# Shaping a minibinder for a Pseudomonadota transcriptional regulator

The target is a DNA-binding transcriptional regulator from Pseudomonadota.

Target sequence: MKDHRILNAREELAAEDRLYRAILASRNIDECRAFFHDLCTPAELQALKDRWAVAELLAAGELSYRQIHEQTGVSVTTIGRVARYLSAGAGGYAKALQRTTRQGRHAP

Starting binder: SPGETEEERLDREFDELMIDFLEKSIRFEKLAKKNGKSSKVIDEFLDRVDDLMEELGKSPFNDENLQKISDKLEKLYDESTEKVLNN

Structure prediction before any mutation:
């Protein structure tokens, strides 16, 4: 049996949306922390935190790629992947950065 | 440039190589899509790029290793783009 679930493309998108709705249900950082701690292993959560930290550092534009690697310990490969998605991804990093940093304060 | 230390030059060259990885990844994806290639072709290329980045991160920080990785990236890109353009 290779079929993970017998779901069509529409059903897969719906399952993904249900996860996003659960994430959006958090009303504050404490609730979000609890949800991600239940959802993720410590290693999975660390990987997410690492990618976001790299995205923040790349967006700030103050450090070279080498400096980011040295200061964070995040692999060159992960840094390269985050840089690719920041430049040519779905726009999710850019939107989140705009909404969570002081850069967004100057837009309104 | 004048006044640049050896360490500053190596840092700049490392950064330029990382930028080259990014640019070639974006250019290859565009080229493959323009020529009707599947996402599998793009993903296989990007996996090989990631392997070279991993090698870079594990390599001693010096001119020889930076040049070696740069040469491998150039060869990978040239061979991969040739395959896309020629079938």
């Amino acid at each position: 049996m290779k079929d993970h679930r017998i779901l069509n493309a529409r059903e897969e998108l719906a399952a993904e949306d249900r996860l996003y709705r659960a994430i959006l249900a958090s009303r504050n950082i404490d609730e979000c922390r609890a949800f991600f701690h239940d959802l993720c292993t410590p290693a999975e959560l660390q990987a997410l935190k690492d990618r976001w930290a790299v995205a923040e550092l790349l967006a700030a534009g103050e450090l070279s790629y080498r400096q980011i690697h040295e200061q964070t310990g995040v692999s060159v490969t992960t840094i390269g992947r985050v840089a690719r998605y920041l430049s040519a991804g779905a726009g999710g990093y850019a939107k989140a950065l705009q909404r969570t940093t002081r850069q967004g304060r100057h837009a309104p | 440039s004048p006044g640049e230390t050896e360490e500053e030059r190596l840092d700049r060259e490392f950064d330029e190589l990382m930028i080259d990885f990014l640019e070639k990844s974006i250019r290859f994806e565009k080229l493959a899509k323009k020529n009707g290639k599947s996402s599998k072709v793009i993903d296989e290329f990007l996996d090989r790029v990631d392997d070279l980045m991993e090698e870079l991160g594990k390599s001693p920080f010096n001119d020889e290793n930076l040049q070696k990785i740069s040469d491998k990236l150039e060869k990978l890109y040239d061979e991969s783009t040739e395959k896309v353009l020629n079938n």

Every structure here, and every verdict on whether binding rises, falls or holds, is computed rather than measured.

## Around the target's V76

M18, in the binder's first helix, rests against the target's Y65 and V76. Is predicted binding preserved, improved or reduced following M18V? Reduced, so the starting design remains the reference, the design on which the next mutant is built and against which it is judged. The mutant has no reliable modelled pose. Valine is also hydrophobic, but it is short and branched, and probably cannot reach as far as methionine.

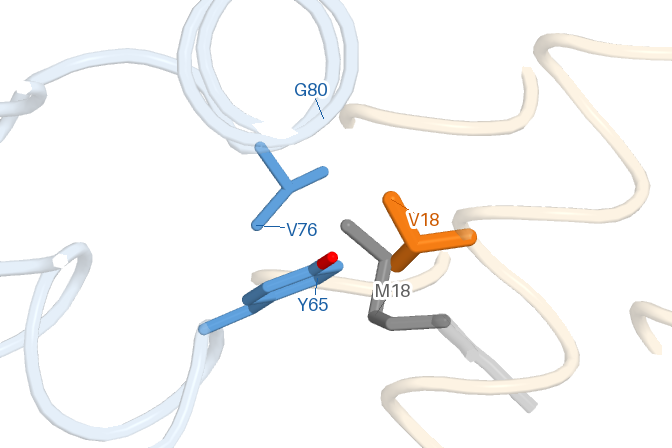
M18V beside the target's Y65, V76 and G80, with the old side chain in gray, the new one in orange and target residues in blue. Throughout, dashed lines are the polar contacts of just the one model drawn; the description keeps to bonds found in a majority of the models.

G57, in the binder's second helix, only grazes the target's V76. Is G57E a neutral change as far as predicted binding goes? No, it is beneficial, and this mutant becomes the reference. The glutamate lies against the target's H69, S75 and V76 and hydrogen-bonds to the backbone of V76. It seems to fill a space that glycine left empty while supplying a polar anchor, and it may also steady the helix.

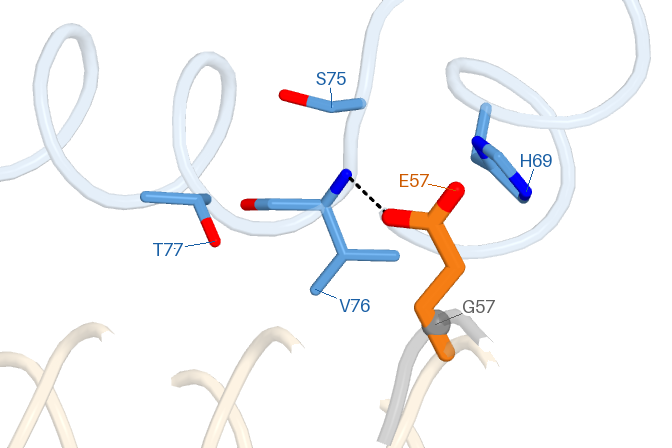
G57E with the target's H69, S75, V76 and T77.

Further along the binder, F61 sits in a loop against the target's R66. Is pairing F61Y with E57L, at the newly placed glutamate, a predicted gain or loss? Seemingly a large loss, and no convincing complex emerges. A leucine side chain cannot hydrogen-bond to the target's backbone, which is a plausible cause, but the hydroxyl added at position 61 could share the blame.

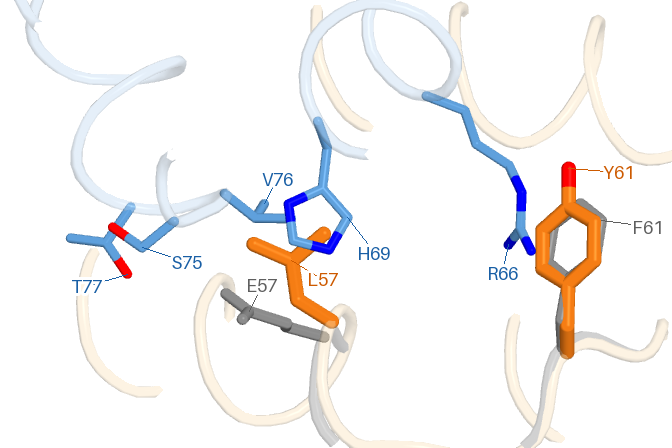
E57L and F61Y near the target's R66, H69, S75 and V76, with mutant and reference superimposed.

The binder's F14, in the first helix, covers the target's Y65, R66 and V76, while E57 holds the V76 backbone. Does F14E with E57Q hurt predicted binding? Yes, badly. The binder settles in a different pose, where E14 forms salt bridges with the target's R81 and R84, and Q57 meets its Y65 and G80. Trading an aromatic ring for a charge may undo the original fit, and new salt bridges evidently need not mean a better design.

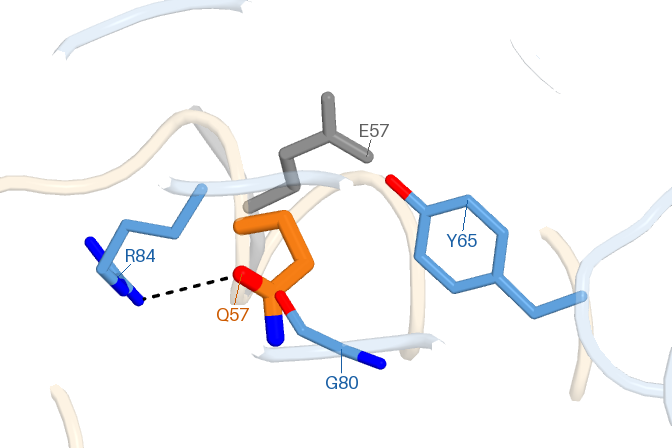
E57Q with the target's Y65, G80 and R84, the two binders superimposed.

## Facing the target's R81 and R84

D50, in the binder's second helix, touches the target's T77 and forms a salt bridge with its R81. How would D50W change the modelled interaction? It would weaken it. Tryptophan lies against the target's T77, R81 and R84. Elsewhere, the binder's L22 reaches the target's G80, and its S25 and E29 gain a hydrogen bond and a salt bridge, respectively, with R84. These additions apparently fail to repay the lost charge pairing with R81.

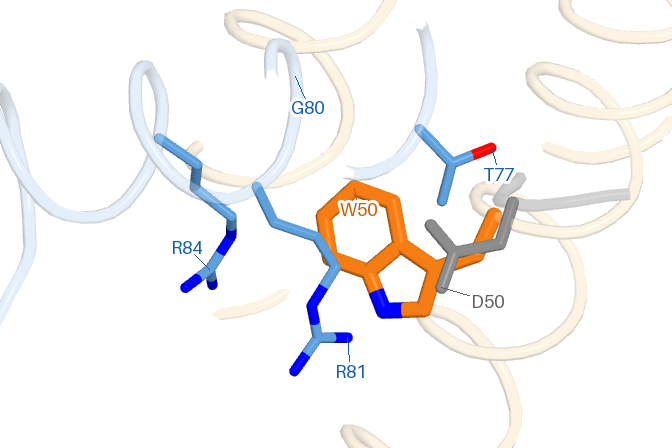
D50W among the target's T77, G80, R81 and R84.

I26, in the binder's first helix, contacts the target's A88. In which direction does I26L push predicted binding when joined by D50Q, at the R81 salt bridge? Steeply downward, with no dependable pose. Glutamine is polar but uncharged, and leucine moves isoleucine's branch one carbon outward. The missing charge fits the D50W result, though the altered shape may matter too.

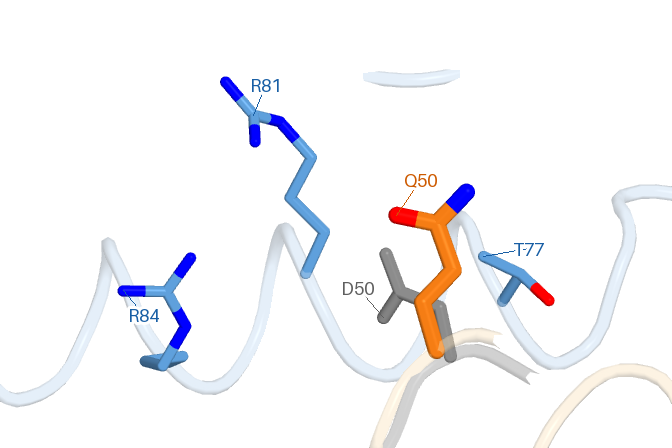
D50Q with the target's T77, R81 and R84.

Return to the binder's F14, on the target's Y65, R66 and V76, and its D50, on T77 and R81. Is predicted binding preserved, improved or reduced following F14K and D50E? Greatly reduced, and the binder cannot be placed with confidence. Lysine brings a positive charge near the target's R66, while glutamate keeps the negative charge but lengthens its reach. Since both change together, we cannot say whether glutamate alone would serve.

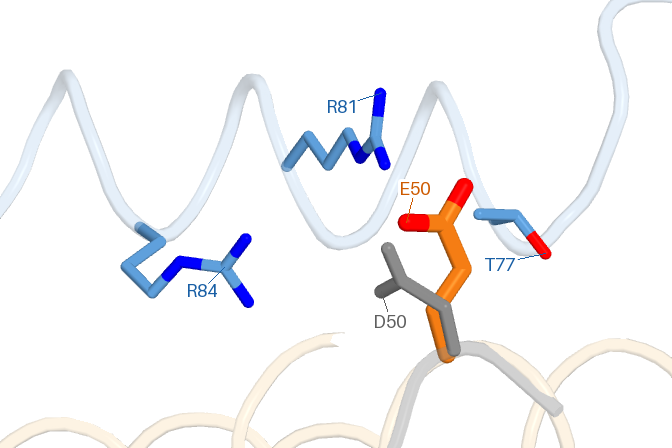
D50E near the target's T77, R81 and R84, with mutant and reference superimposed.

L46, in the binder's second helix, leans on the target's R84. Is L46F neutral for predicted binding? Yes, roughly, and the reference keeps its leucine. Phenylalanine contacts the same arginine, which suggests that either hydrophobic side chain can lie along it and that the extra bulk buys little.

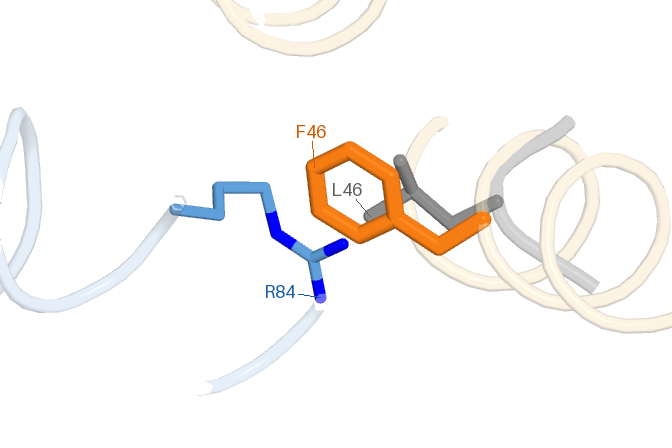
L46F beside the target's R84.

## Across both helices and the loop

In the binder's first helix, D15 touches the target's S64 and Y65 and hydrogen-bonds to the Y65 backbone, while L22 meets its A83 and R84. Would you call D15E with L22N a predicted gain or loss? Seemingly a loss. E15 keeps the aspartate's contacts, but N22 retains only R84, and the binder's E57 slips away from the target's H69. A polar amide in a hydrophobic spot is the likelier culprit, although neither substitution is tested alone.

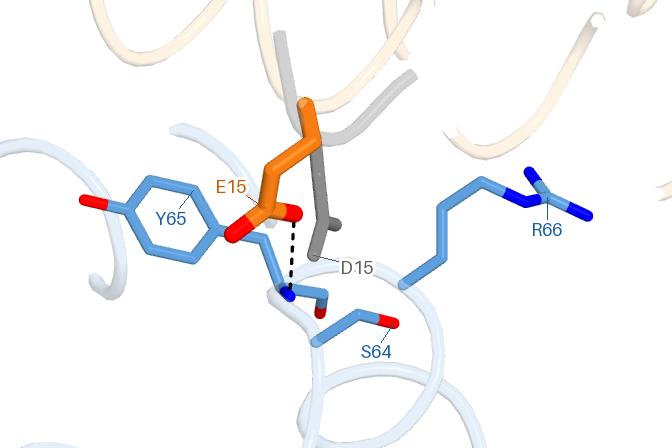
D15E with the target's S64, Y65 and R66.

M53, in the binder's second helix, spans the target's V76, T77 and G80, next to the patch covered by the binder's F14. Does F14L with M53L hurt predicted binding? Yes, severely. Of their target partners, L14 keeps only R66 and L53 only T77. The binder's D15, L22 and E57 also lose the target's Y65, A83 and H69, respectively, though its S25 and D50 gain packing against R84 and R81. Both leucines leave V76, suggesting that this surface needs reach as well as hydrophobicity.

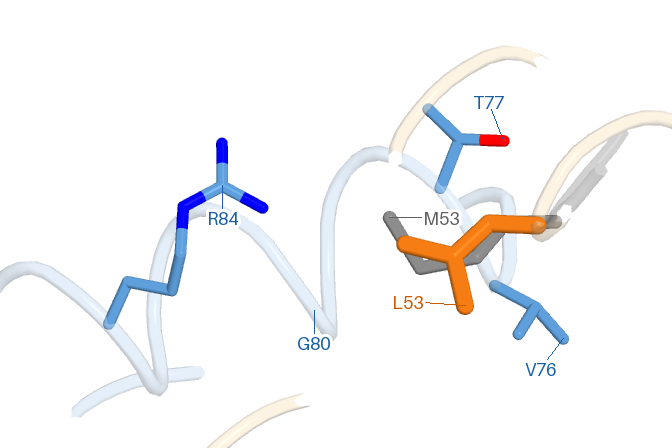
M53L with the target's V76, T77, G80 and R84.

Consider again the binder's I26, against the target's A88, and its D50, paired with R81. How would I26M and D50L together change the modelled interaction? They would weaken it sharply, leaving no trustworthy pose. Leucine offers the arginine no countercharge, and methionine is more flexible than isoleucine, so either could contribute.

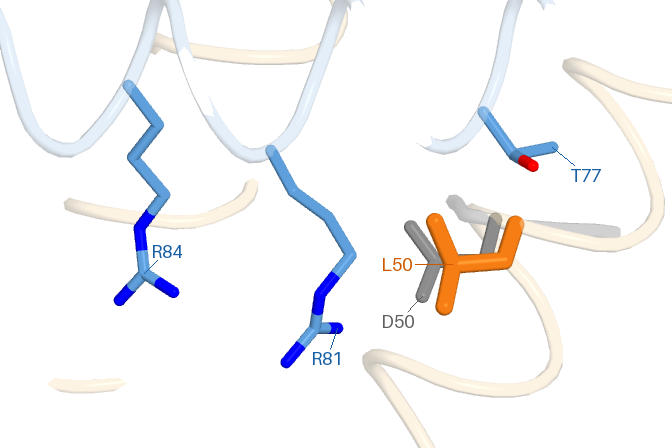
D50L with the target's T77, R81 and R84.

S25, in the binder's first helix, brushes the target's R84, and the loop residue F61 rests on its R66. In which direction do S25N and F61H push predicted binding? Far downward. Yet N25 still brushes R84 and H61 still rests on R66, so the contacts do not explain the drop.

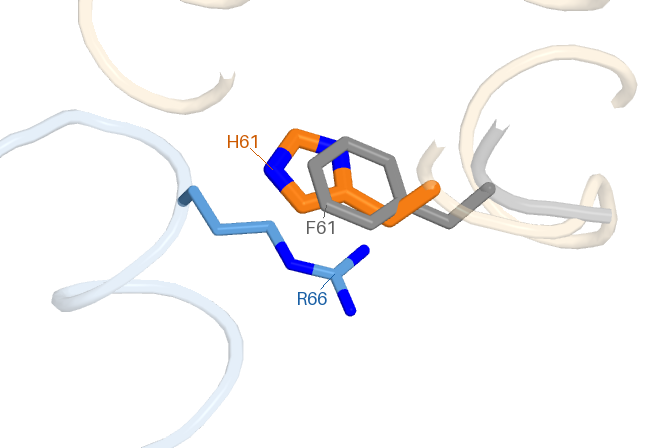
F61H beside the target's R66.

## The edges of the interface

D11, in the binder's first helix, forms a salt bridge with the target's R66, and E57 lies against its H69, S75 and V76. Is predicted binding preserved, improved or reduced following D11Q and E57W? Much reduced, with no credible arrangement of the pair. Two acidic groups disappear at once, and tryptophan may be too bulky for the space glutamate occupies.

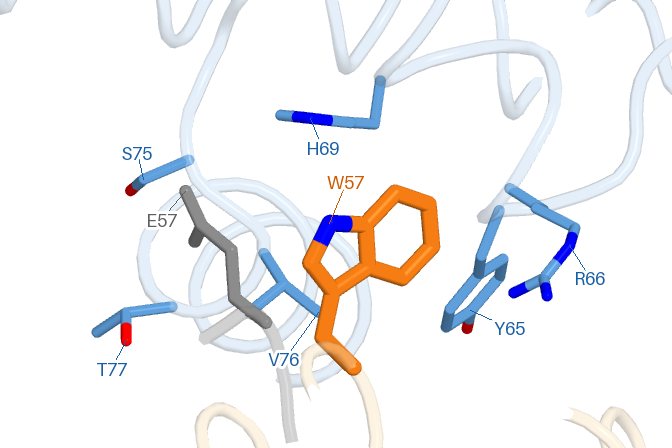
E57W near the target's Y65, R66, H69, S75, V76 and T77.

Now take smaller changes to the binder's I26, at the target's A88, and its E57, at the V76 backbone. Is I26V with E57Q neutral for predicted binding? No, it is highly detrimental, and the pose is uncertain. Valine is a carbon shorter, and glutamine keeps glutamate's shape without its charge. Both mutants containing E57Q fare very poorly, hinting that the carboxylate matters, but each carries a second substitution.

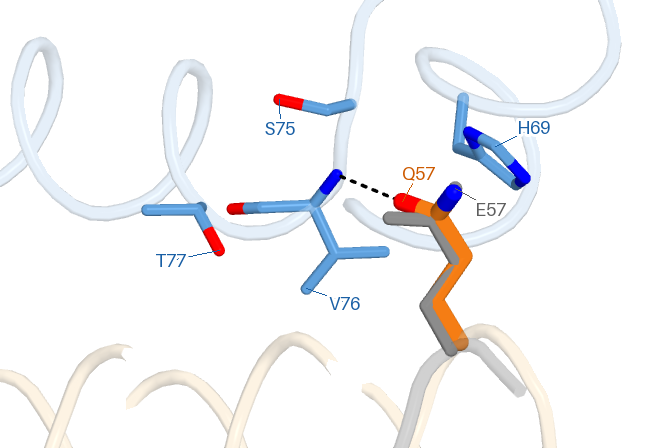
E57Q with the target's H69, S75, V76 and T77.

## The middle of the interface

The binder's D50 and M53 share the target's T77, with D50 also reaching R81 and M53 reaching V76 and G80. Is D50S with M53R a predicted gain or loss? Seemingly a heavy loss, and no well-defined complex forms in the model. Serine cannot make the salt bridge, and arginine adds positive charge near a surface already rich in it.

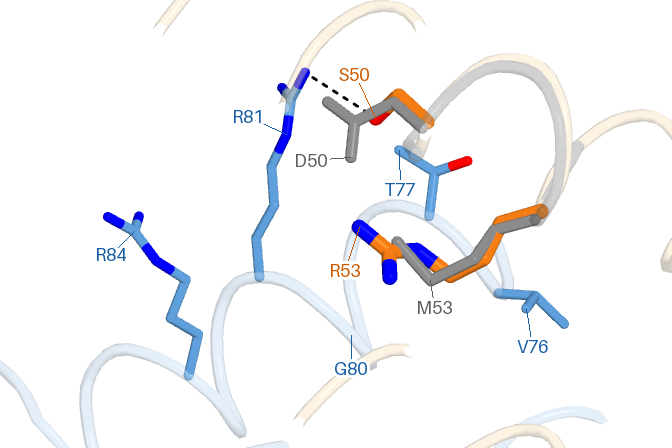
M53R and D50S with the target's V76, T77, G80, R81 and R84.

The binder's M18 contacts the target's Y65 and V76, while its neighbour I19 hardly meets Y65. Does M18G with I19W hurt predicted binding? Yes, greatly, and the binder's placement is unresolved. Glycine removes the side chain and tends to loosen a helix, and a tryptophan next door apparently cannot compensate. As with M18V, lost reach is a reasonable explanation.

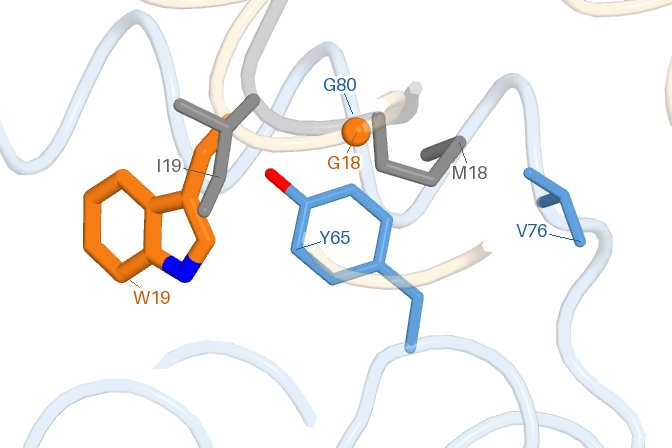
M18G and I19W near the target's Y65, V76 and G80.

T5, in a loop near the binder's N-terminus, has no lasting target contact, whereas L22 meets the target's A83 and R84. How would T5S and L22I change the modelled interaction? They would strengthen it, and both pass into the reference. I22 keeps those partners and adds the target's Y65, and the binder's I26 now reaches R84. S5 still makes no steady contact, so isoleucine's fit is the likelier cause, though it is not isolated.

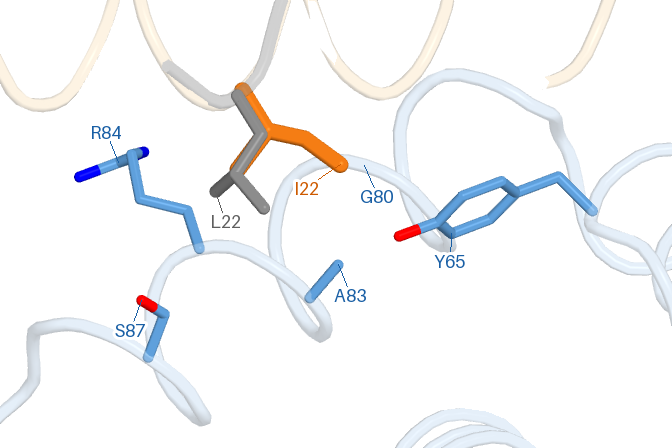
L22I among the target's Y65, G80, A83, R84 and S87.

The binder's D15 touches the target's S64 and hydrogen-bonds to its Y65 backbone, and M53 spans its V76, T77 and G80. In which direction do D15S and M53Y push predicted binding? Upward, making this mutant the reference. S15 gives up the hydrogen bond and only skims S64 and Y65, while Y53 keeps all of methionine's partners. A broad ring may cover the surface at G80, which has no side chain, more fully, but the credit belongs to the pair.

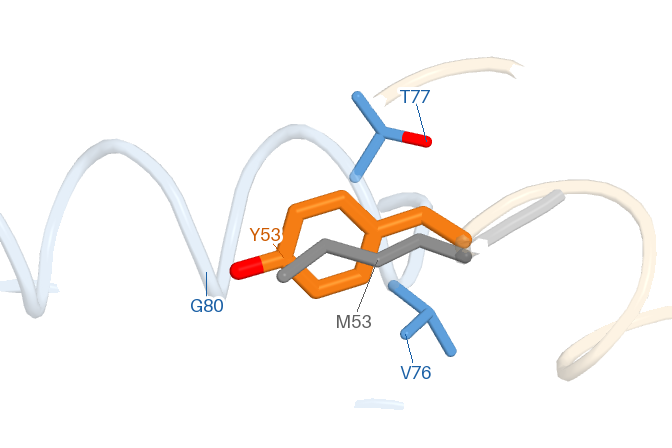
M53Y with the target's V76, T77 and G80.

## What this target wants

That last mutant is the best design overall. It carries T5S, D15S, L22I, M53Y and G57E, has a confidently modelled interface, and is predicted to bind far better than the starting design.

Final binder: SPGESEEERLDREFSELMIDFIEKSIRFEKLAKKNGKSSKVIDEFLDRVDDLYEELEKSPFNDENLQKISDKLEKLYDESTEKVLNN

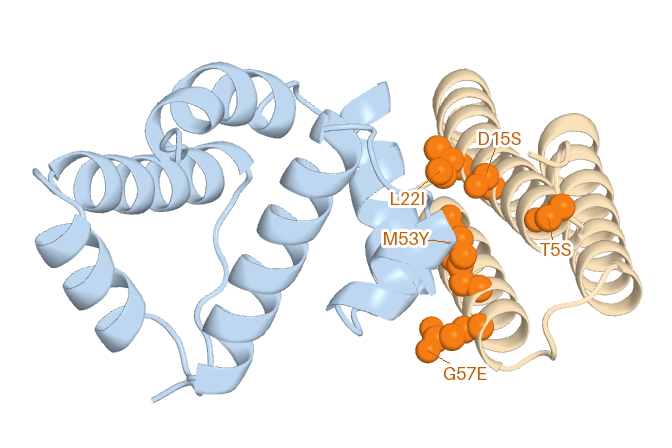
The final complex, with the target in pale blue, the binder in pale orange and side chains that differ from the start as orange spheres.

The predictions favor a hydrophobic core with enough reach. The binder's aromatic F14 and long M18 cover the target's Y65 and V76, and Y53 covers its V76, T77 and G80. Branched I22 and I26 extend the packing across the target's A83, R84 and A88, and F61 rests on its R66. Binder position 46 accepts leucine or phenylalanine.

Around that core they favor well-placed acids: the binder's E57 at the target's V76 backbone and D50 at its R81. In the final model, the binder's E29 also pairs with the target's R84, and D11 hydrogen-bonds to its S64. The hydrogen bond from binder position 15 appears dispensable, at least alongside Y53.

They disfavor shortening M18, putting charges at binder positions 14 or 53, making position 22 polar, and removing the acids at 50 or 57. Of these warnings, only M18V and D50W rest on single substitutions, and the others are inferred from pairs.